The surface this binder covers lies on a DUF4180 domain-containing protein from Bacteroidota. It takes in the tip of the chain, the first strand, one face of a helix and an adjoining loop.

Target: MQLIAHRIANKNIAELIISKEIFTTLEDATDLMGDVYYQGFDKLIVYQKNINPSFFDLKTKLAGEILQKFATYKLQLAIVGDFNFDSKSLTDFIYESNKGNLINFKSTLQLALN

Starting nanobody: QVKLEESGGGSVQTGGSLRLTCAASGRTSSIKTMGWFRQAPGKEREFVSGIATKGSSTGYADSVKGRFTISRDNAKNTVDLQMNSLKPEDTAIYYCAAGRGKIIVRNSEFYDYWGQGTQVTVSS

Predicted complex (target, then binder):
């Protein structure tokens, strides 16, 4: 597990480089957020390919719990991926999340850095 | 008050091996990550490898993955870098670094303590 730091528009942005799954449990996500916050980052970028698939199943409530922790830390999250889901509720959630700056779903790293 | 001292640098032929050691002394309890950076003449300092002082987390630059192995000895407060299959482009000053964050960061500004560096020269 490694971070690449980006400094853009006076923000410190952490890009997570990992070969294993993240967001498997709330505890796992909270530990990651705590370390990212402690090191002074304002935003965390992760890749959809590294996220536990249950995160995208809204019935598990895993996403809601994890994203509440990001709000508590005031740590922004961007997920890079293609987000090609058949679920209307998930598609609507992604659309609404992208209207704000706390949690975003972006197709490229360049878009997630903004 | 952390002091880092590198050793094990030197000259080798292409395909050779070297083992670098970094010894940490002083108030080491706050150190959560250690790693190696390198700087070739006319280039910026770049990440080589990192290790967490607890657990099993390691990281490698793509250019050294599969050739270099980082390890630690908590009893001696040392971190080693085993460098195999060395290439001329591995020629640089290698610096030990230590930081207070638990996650390895590839950027040098996230490390609070630095050694003086040890020269590695790989000839054709």
């Amino acid at each position: 597990m490694q971070l690449i730091a980006h400094r853009i528009a006076n923000k410190n942005i952490a890009e997570l480089i990992i070969s294993k799954e993240i967001f498997t449990t709330l505890e796992d996500a909270t530990d990651l957020m705590g370390d990212v916050y402690y090191q002074g980052f304002d935003k965390l970028i992760v890749y959809q390919k590294n996220i536990n698939p249950s995160f995208f199943d809204l019935k598990t409530k895993l996403a809601g719990e994890i994203l509440q922790k990001f709000a508590t830390y005031k740590l922004q999250l961007a997920i890079v991926g293609d987000f090609n889901f058949d679920s209307k509720s998930l598609t609507d959630f992604i659309y609404e999340s992208n209207k704000g700056n706390l949690i975003n779903f972006k197709s490229t790293l360049q878009l997630a850095l903004n | 008050q952390v002091k880092l001292e590198e050793s094990g640098g030197g000259s080798v032929q292409t395909g050779g091996s070297l083992r670098l050691t970094c010894a940490a002394s002083g108030r080491t309890s706050s150190i959560k990550t250690m790693g190696w950076f390198r700087q070739a003449p006319g280039k910026e300092r770049e990440f080589v490898s990192g290790i967490a002082t607890k657990g099993s987390s390691t990281g490698y630059a793509d250019s050294v993955k599969g050739r270099f192995t980082i390890s630690r000895d908590n009893a001696k407060n040392t971190v080693d870098l085993q460098m195999n299959s060395l290439k001329p482009e591995d020629t640089a000053i290698y610096y030990c670094a230590a930081g207070r964050g638990k996650i390895i960061v590839r950027n040098s500004e996230f490390y609070d303590y630095w050694g003086q560096g040890t020269q590695v020269t790989v000839s054709s």

Every structure and binding effect here is a model prediction, and experiments might show something different. Numbering is sequential along each chain, with no antibody scheme.

The nanobody starts out binding through its CDR3 loop, where residues 102 to 107 and Phe110 meet the target's strand (Gln2 to Ala5), helix (Asp35, Gln39) and loop residues (Met1, Phe41). Mutations are always in the binder, and each candidate is built on and compared with the reference, the best design so far.

If Ser57→Asn + Ile104→Pro + Phe110→Tyr were adopted, would they be worth keeping?

Prediction: No, binding declines sharply. The binder docks differently. Position 104 gives up its backbone hydrogen bond with target Leu3 and joins CDR2's Asn57 against target Tyr73, while position 110 leaves target Ala5 and Phe41 for Asp35 and Tyr38. No single mutation can be blamed.

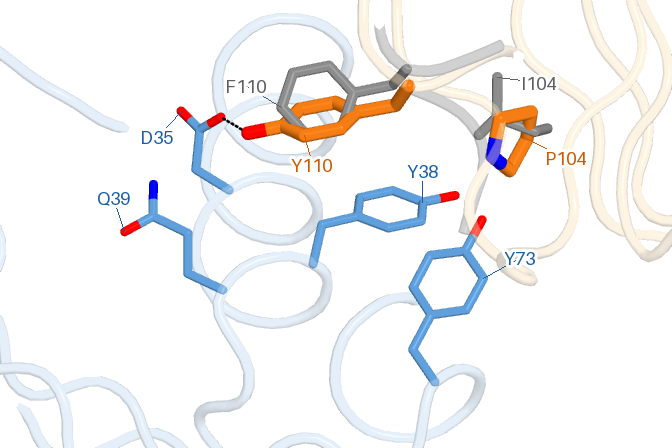
Phe110→Tyr and Ile104→Pro near target Asp35, Tyr38 and Tyr73, with the old binder laid onto the new pose (old side chains gray, new orange, target blue). Throughout, dashed lines are the polar contacts of just the one model drawn; the text follows the consensus of the predictions, so the two can differ.

Is binding impaired by Ile103→Met + Val105→Ala?

Prediction: Yes, severely, and no reliable pose emerges. In the reference, Ile103 nestles among target Met1, Gln2, Leu3 and Asp35, and Val105 rests on Leu3. Flexible methionine and small alanine may fill this space less well than the branched originals.

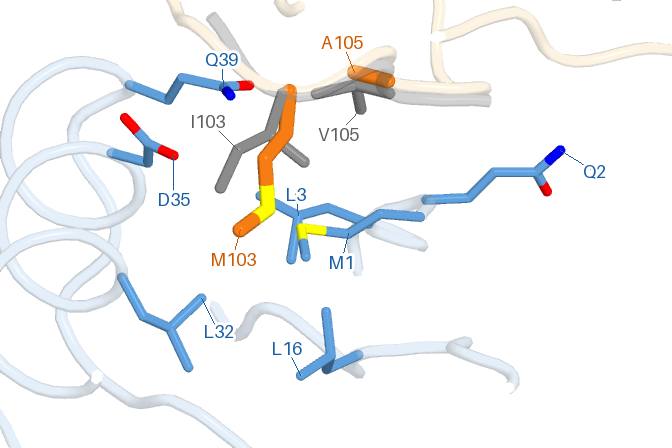
Ile103→Met and Val105→Ala near target Met1, Leu3 and Asp35.

Is the interaction likely to be reinforced by Arg100→Met + Ile104→Tyr?

Prediction: No, it is likely much undermined, and the model cannot place the binder with confidence. Arg100 only grazes target Tyr38, whereas Ile104 pairs with the backbone of target Leu3. Losing a charge or adding a ring might unsettle CDR3.

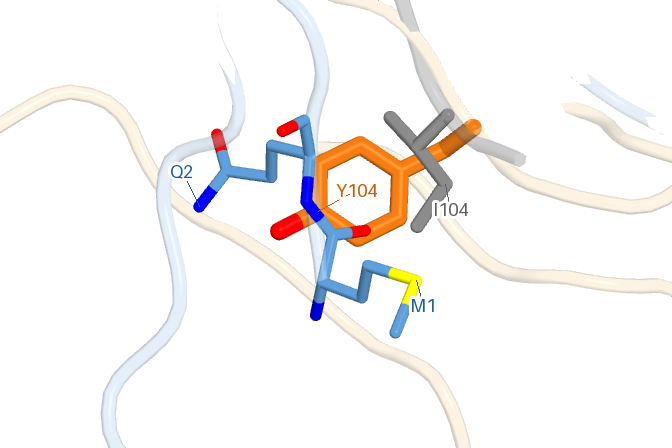
Ile104→Tyr beside target Met1 and Gln2, overlaid on the reference pose.

Can you tell me whether Ala52→Ser + Gly55→Asp + Val105→Ile damages the interface?

Prediction: Yes, binding likely suffers. Ile105 keeps valine's contact with target Leu3 and also reaches Phe41, while neither CDR2 position touches the target steadily, before or after. The contacts leave the decline unexplained.

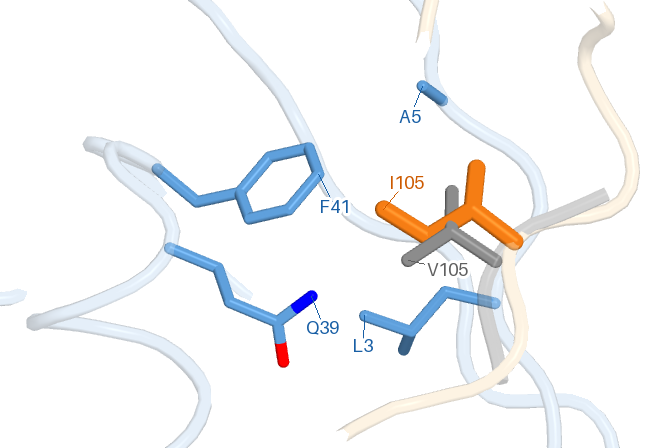
Val105→Ile near target Leu3 and Phe41.

Does Gly59→Ser + Arg106→Trp make this a better binder?

Prediction: No, a far worse one. Trp106 retains the backbone pairing with target Leu3 and the contact with Ile4, but loses arginine's hydrogen bond to Gln2. CDR2's Ser59 now leans on that glutamine, and binder Ile104 leaves it. Crowding there may be the cost, one that a new salt bridge from binder Lys102 to target Asp35 fails to offset.

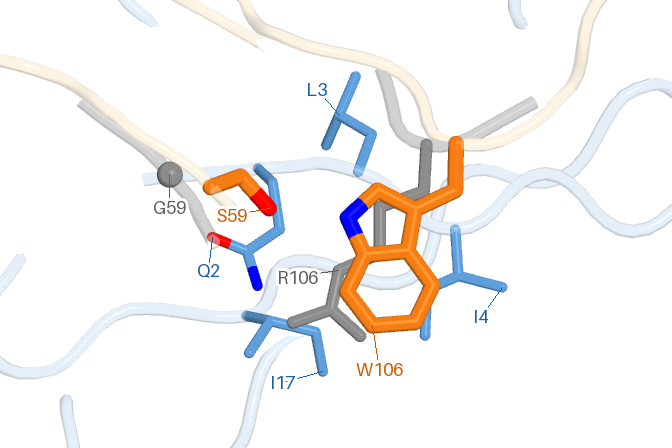
Arg106→Trp and Gly59→Ser near target Gln2, Leu3 and Ile4.

Would Gly101→Tyr + Asn107→Tyr be worth keeping for binding purposes?

Prediction: No, binding declines steeply and the pose is uncertain. Gly101 brushes target Tyr38 and Gln39, and Asn107 hydrogen-bonds to the backbone of target Ala5. Two large rings probably ask for more room than these spots offer.

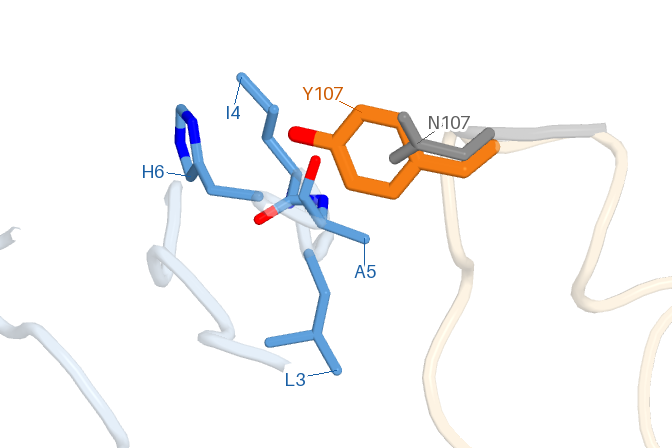
Asn107→Tyr near target Ile4 and Ala5, overlaid on the reference pose.

Is binding impaired by Gly59→Tyr + Val105→Trp + Arg106→Glu?

Prediction: Yes, badly, with no dependable pose. The candidate adds bulk beside target Gln2 and Leu3 and reverses the charge of a residue paired with the strand. Any of these could disturb a close fit.

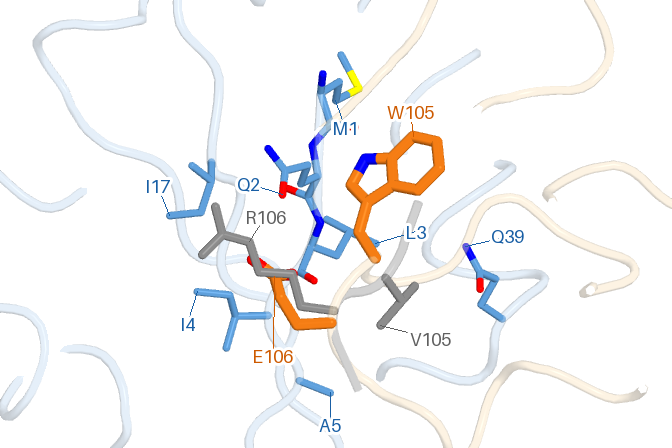
Arg106→Glu and Val105→Trp along target Gln2, Leu3 and Ile4, overlaid on the reference pose.

Is the interaction likely to be reinforced by Gly59→Ser + Val105→Thr?

Prediction: No, it is likely greatly undermined, and docking is unresolved. Threonine has valine's shape but would bring a hydroxyl to the greasy target Leu3. Ser59, shared with an earlier losing candidate, is equally suspect.

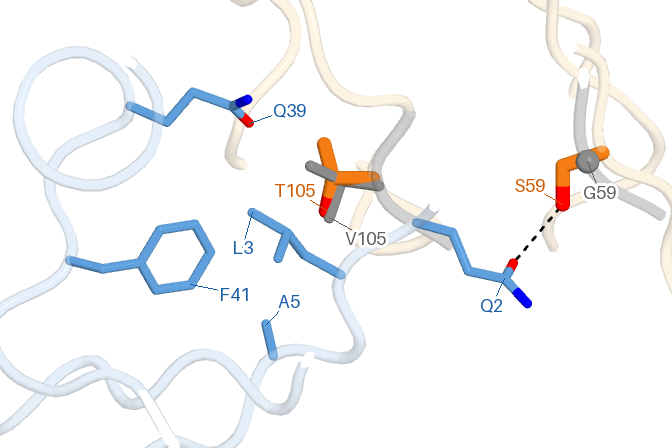
Val105→Thr and Gly59→Ser near target Gln2 and Leu3.

Can you tell me whether Ile31→Val + Phe110→Tyr damages the interface?

Prediction: No, it likely benefits binding, and this candidate becomes the reference. Tyr110 lies against target Ala5 and Phe41 just as phenylalanine does, keeping a ring on that nonpolar patch. Position 31, in CDR1, has no steady target contact either way, so the source of the gain is unclear.

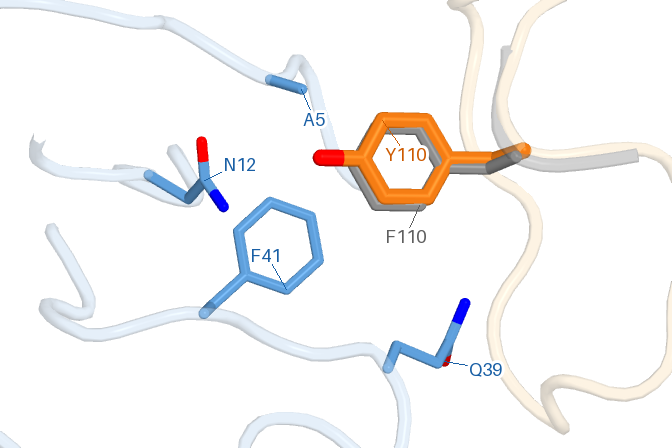
Phe110→Tyr against target Ala5 and Phe41.

Does Ile104→Phe + Arg106→Gln make this a better binder?

Prediction: No, it is about the same, and the reference stays. Both positions keep their backbone bonds with target Leu3, Gln106 still hydrogen-bonds to target Gln2, and the backbones of binder Lys102 and Ile103 gain bonds to target Asp35. Main-chain pairing can evidently survive different side chains, and position 106 seems not to need a positive charge.

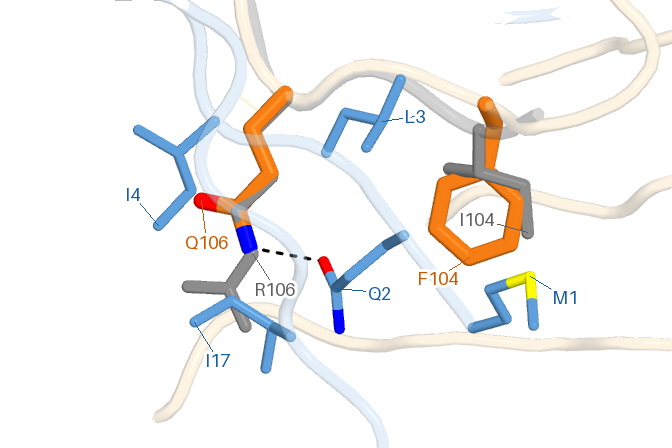
Arg106→Gln and Ile104→Phe along target Gln2, Leu3 and Ile4.

If Asn107→Ile + Tyr110→Trp were adopted, would they be worth keeping?

Prediction: No, binding falls heavily and no pose stands out. Isoleucine's side chain cannot supply asparagine's hydrogen bond to the backbone of target Ala5, and tryptophan may be too broad for the patch formed by Ala5 and Phe41.

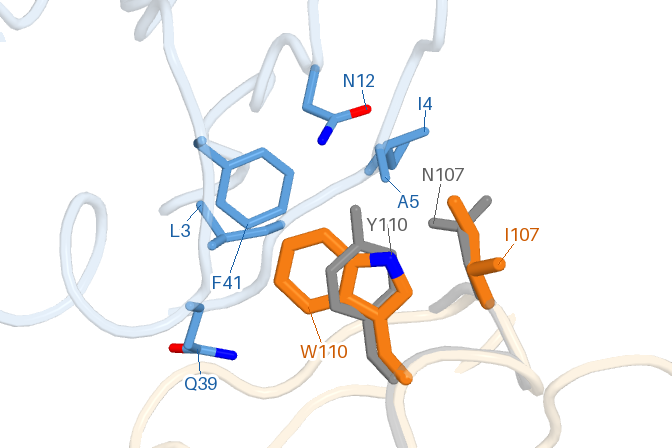
Tyr110→Trp and Asn107→Ile near target Ala5 and Phe41, overlaid on the reference pose.

Is binding impaired by Ile104→Phe + Val105→Lys?

Prediction: Yes, severely, leaving the binder's placement in doubt. Phe104 has already been tolerated alongside Gln106, so suspicion falls on Lys105, which would put a long, charged side chain where valine meets target Leu3.

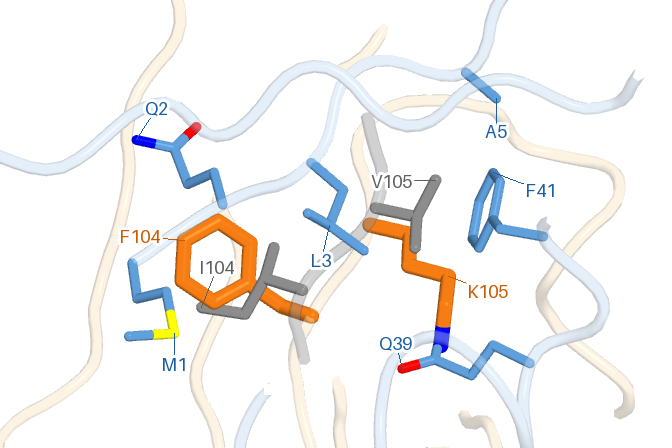
Val105→Lys and Ile104→Phe near target Gln2 and Leu3, overlaid on the reference pose.

Is the interaction likely to be reinforced by Met34→Val + Ser57→Asn?

Prediction: Yes, likely reinforced, and we have a new reference. Ser57 in CDR2 already hydrogen-bonds to the backbone of target Met1; the larger asparagine keeps that bond and also presses against the residue. The backbones of binder Lys102 and Ile103 gain bonds to target Asp35. Val34 in CDR1, like the methionine it replaces, has no steady target contact but may contribute indirectly.

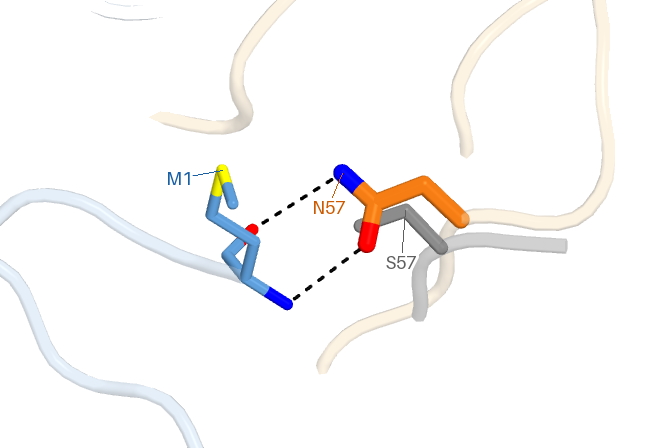
Ser57→Asn beside target Met1.

Can you tell me whether Ile104→Leu + Val105→Asp + Tyr110→Asp damages the interface?

Prediction: Yes, binding likely suffers greatly, and no trustworthy pose remains. Leucine is a mild change at a position that pairs through its backbone. The likelier trouble is two carboxylates, which prefer water, replacing the side chains that cover target Leu3, Ala5 and Phe41.

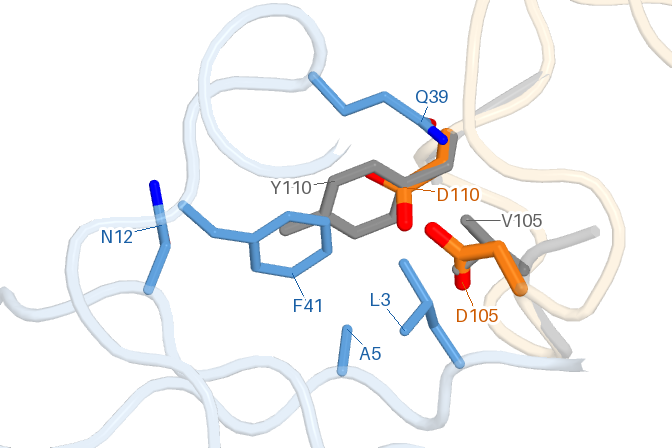
Tyr110→Asp and Val105→Asp near target Leu3, Ala5 and Phe41, overlaid on the reference pose.

Does Thr58→Phe + Arg106→Lys make this a better binder?

Prediction: No, a worse one. Lysine preserves the charge and the backbone pairing with target Leu3, but loses both the hydrogen bond to Gln2 and the contact with Ile4. Those losses may matter, although Phe58 in CDR2 could share the blame despite having no steady target contact.

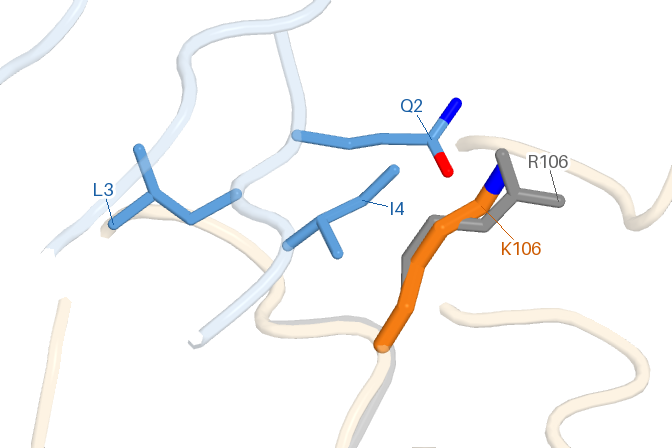
Arg106→Lys along target Gln2, Leu3 and Ile4.

Would Thr53→Leu + Ile104→Pro + Arg106→Val be worth keeping for binding purposes?

Prediction: Yes, binding improves, and this candidate becomes the reference. Val106 gives up the hydrogen bond to target Gln2 but lies against Gln2 and Ile4, with a branched shape that suits strands. Both it and Pro104 keep their backbone bonds with target Leu3, which proline can accept through its carbonyl. The backbones of binder Thr58 and framework Tyr60 gain bonds to target Met1 and Gln2, respectively. Position 53 in CDR2 still makes no steady contact, and credit belongs to the set.

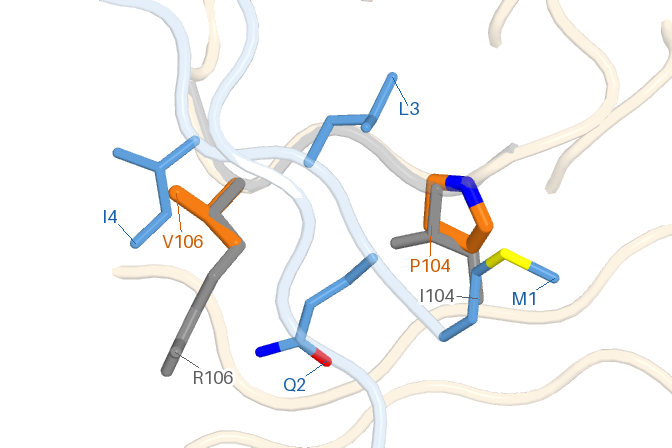
Arg106→Val and Ile104→Pro along target Met1 to Ile4.

Is binding impaired by Arg100→Tyr + Val106→Glu?

Prediction: Yes, greatly. Yet Tyr100 settles against target Tyr38, which arginine only skims, and Glu106 keeps valine's contacts while adding a hydrogen bond to target Gln2. The contacts do not explain this, though the shift toward negative charge may sit poorly with a site containing target Asp35.

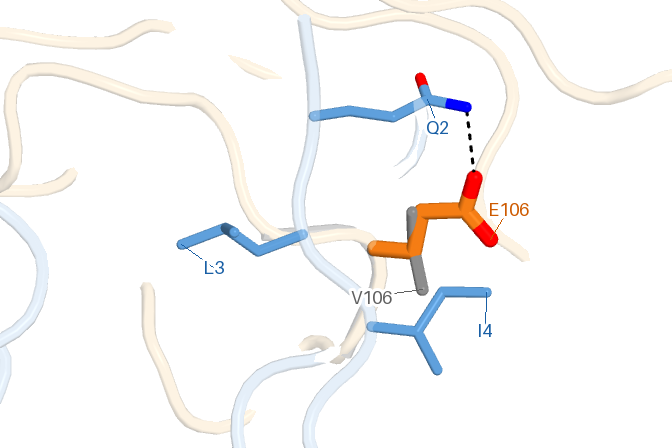
Val106→Glu along target Gln2, Leu3 and Ile4.

The best design overall carries Ile31→Val + Met34→Val + Thr53→Leu + Ser57→Asn + Ile104→Pro + Arg106→Val + Phe110→Tyr. It is predicted to bind far better than the start, with a confidently modelled interface. It includes all three mutations of the first candidate, so a mutation's predicted effect can depend on its company.

Final nanobody: QVKLEESGGGSVQTGGSLRLTCAASGRTSSVKTVGWFRQAPGKEREFVSGIALKGSNTGYADSVKGRFTISRDNAKNTVDLQMNSLKPEDTAIYYCAAGRGKIPVVNSEYYDYWGQGTQVTVSS

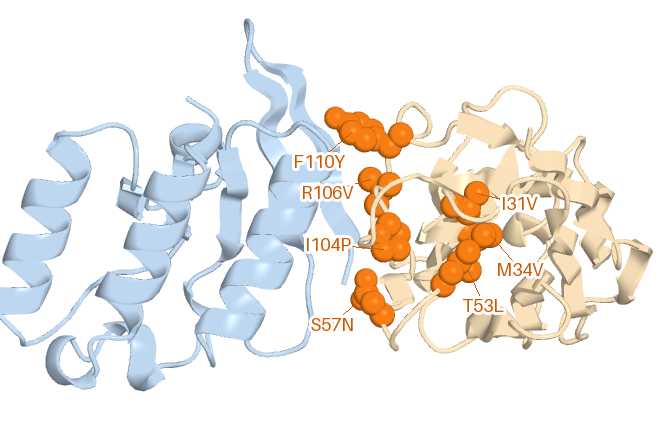
The final complex, with the target pale blue, the binder pale orange and side chains that differ from the start as orange spheres.

What does this target want? The predictions favor a CDR3 that pairs with its first strand, binder positions 104 and 106 bonding to target Leu3 through the backbone. Proline and valine serve there in combination. Around that pairing they favor branched, nonpolar Ile103 and Val105 over target Leu3, a small hydrogen-bonding Asn107 at target Ala5, and a single aromatic ring at 110 against target Ala5 and Phe41. The backbones of binder Lys102 and Ile103 hold the helix, while Asn57, Thr58 and Tyr60 secure target Met1 and Gln2.

The predictions lean against replacing binder Gly59, Val105 or Asn107, against acidic residues at 105, 106 or 110, and against tryptophan at those same positions. These warnings all come from combined mutations, so each is an inference. Extra contacts alone are no assurance of better predicted binding.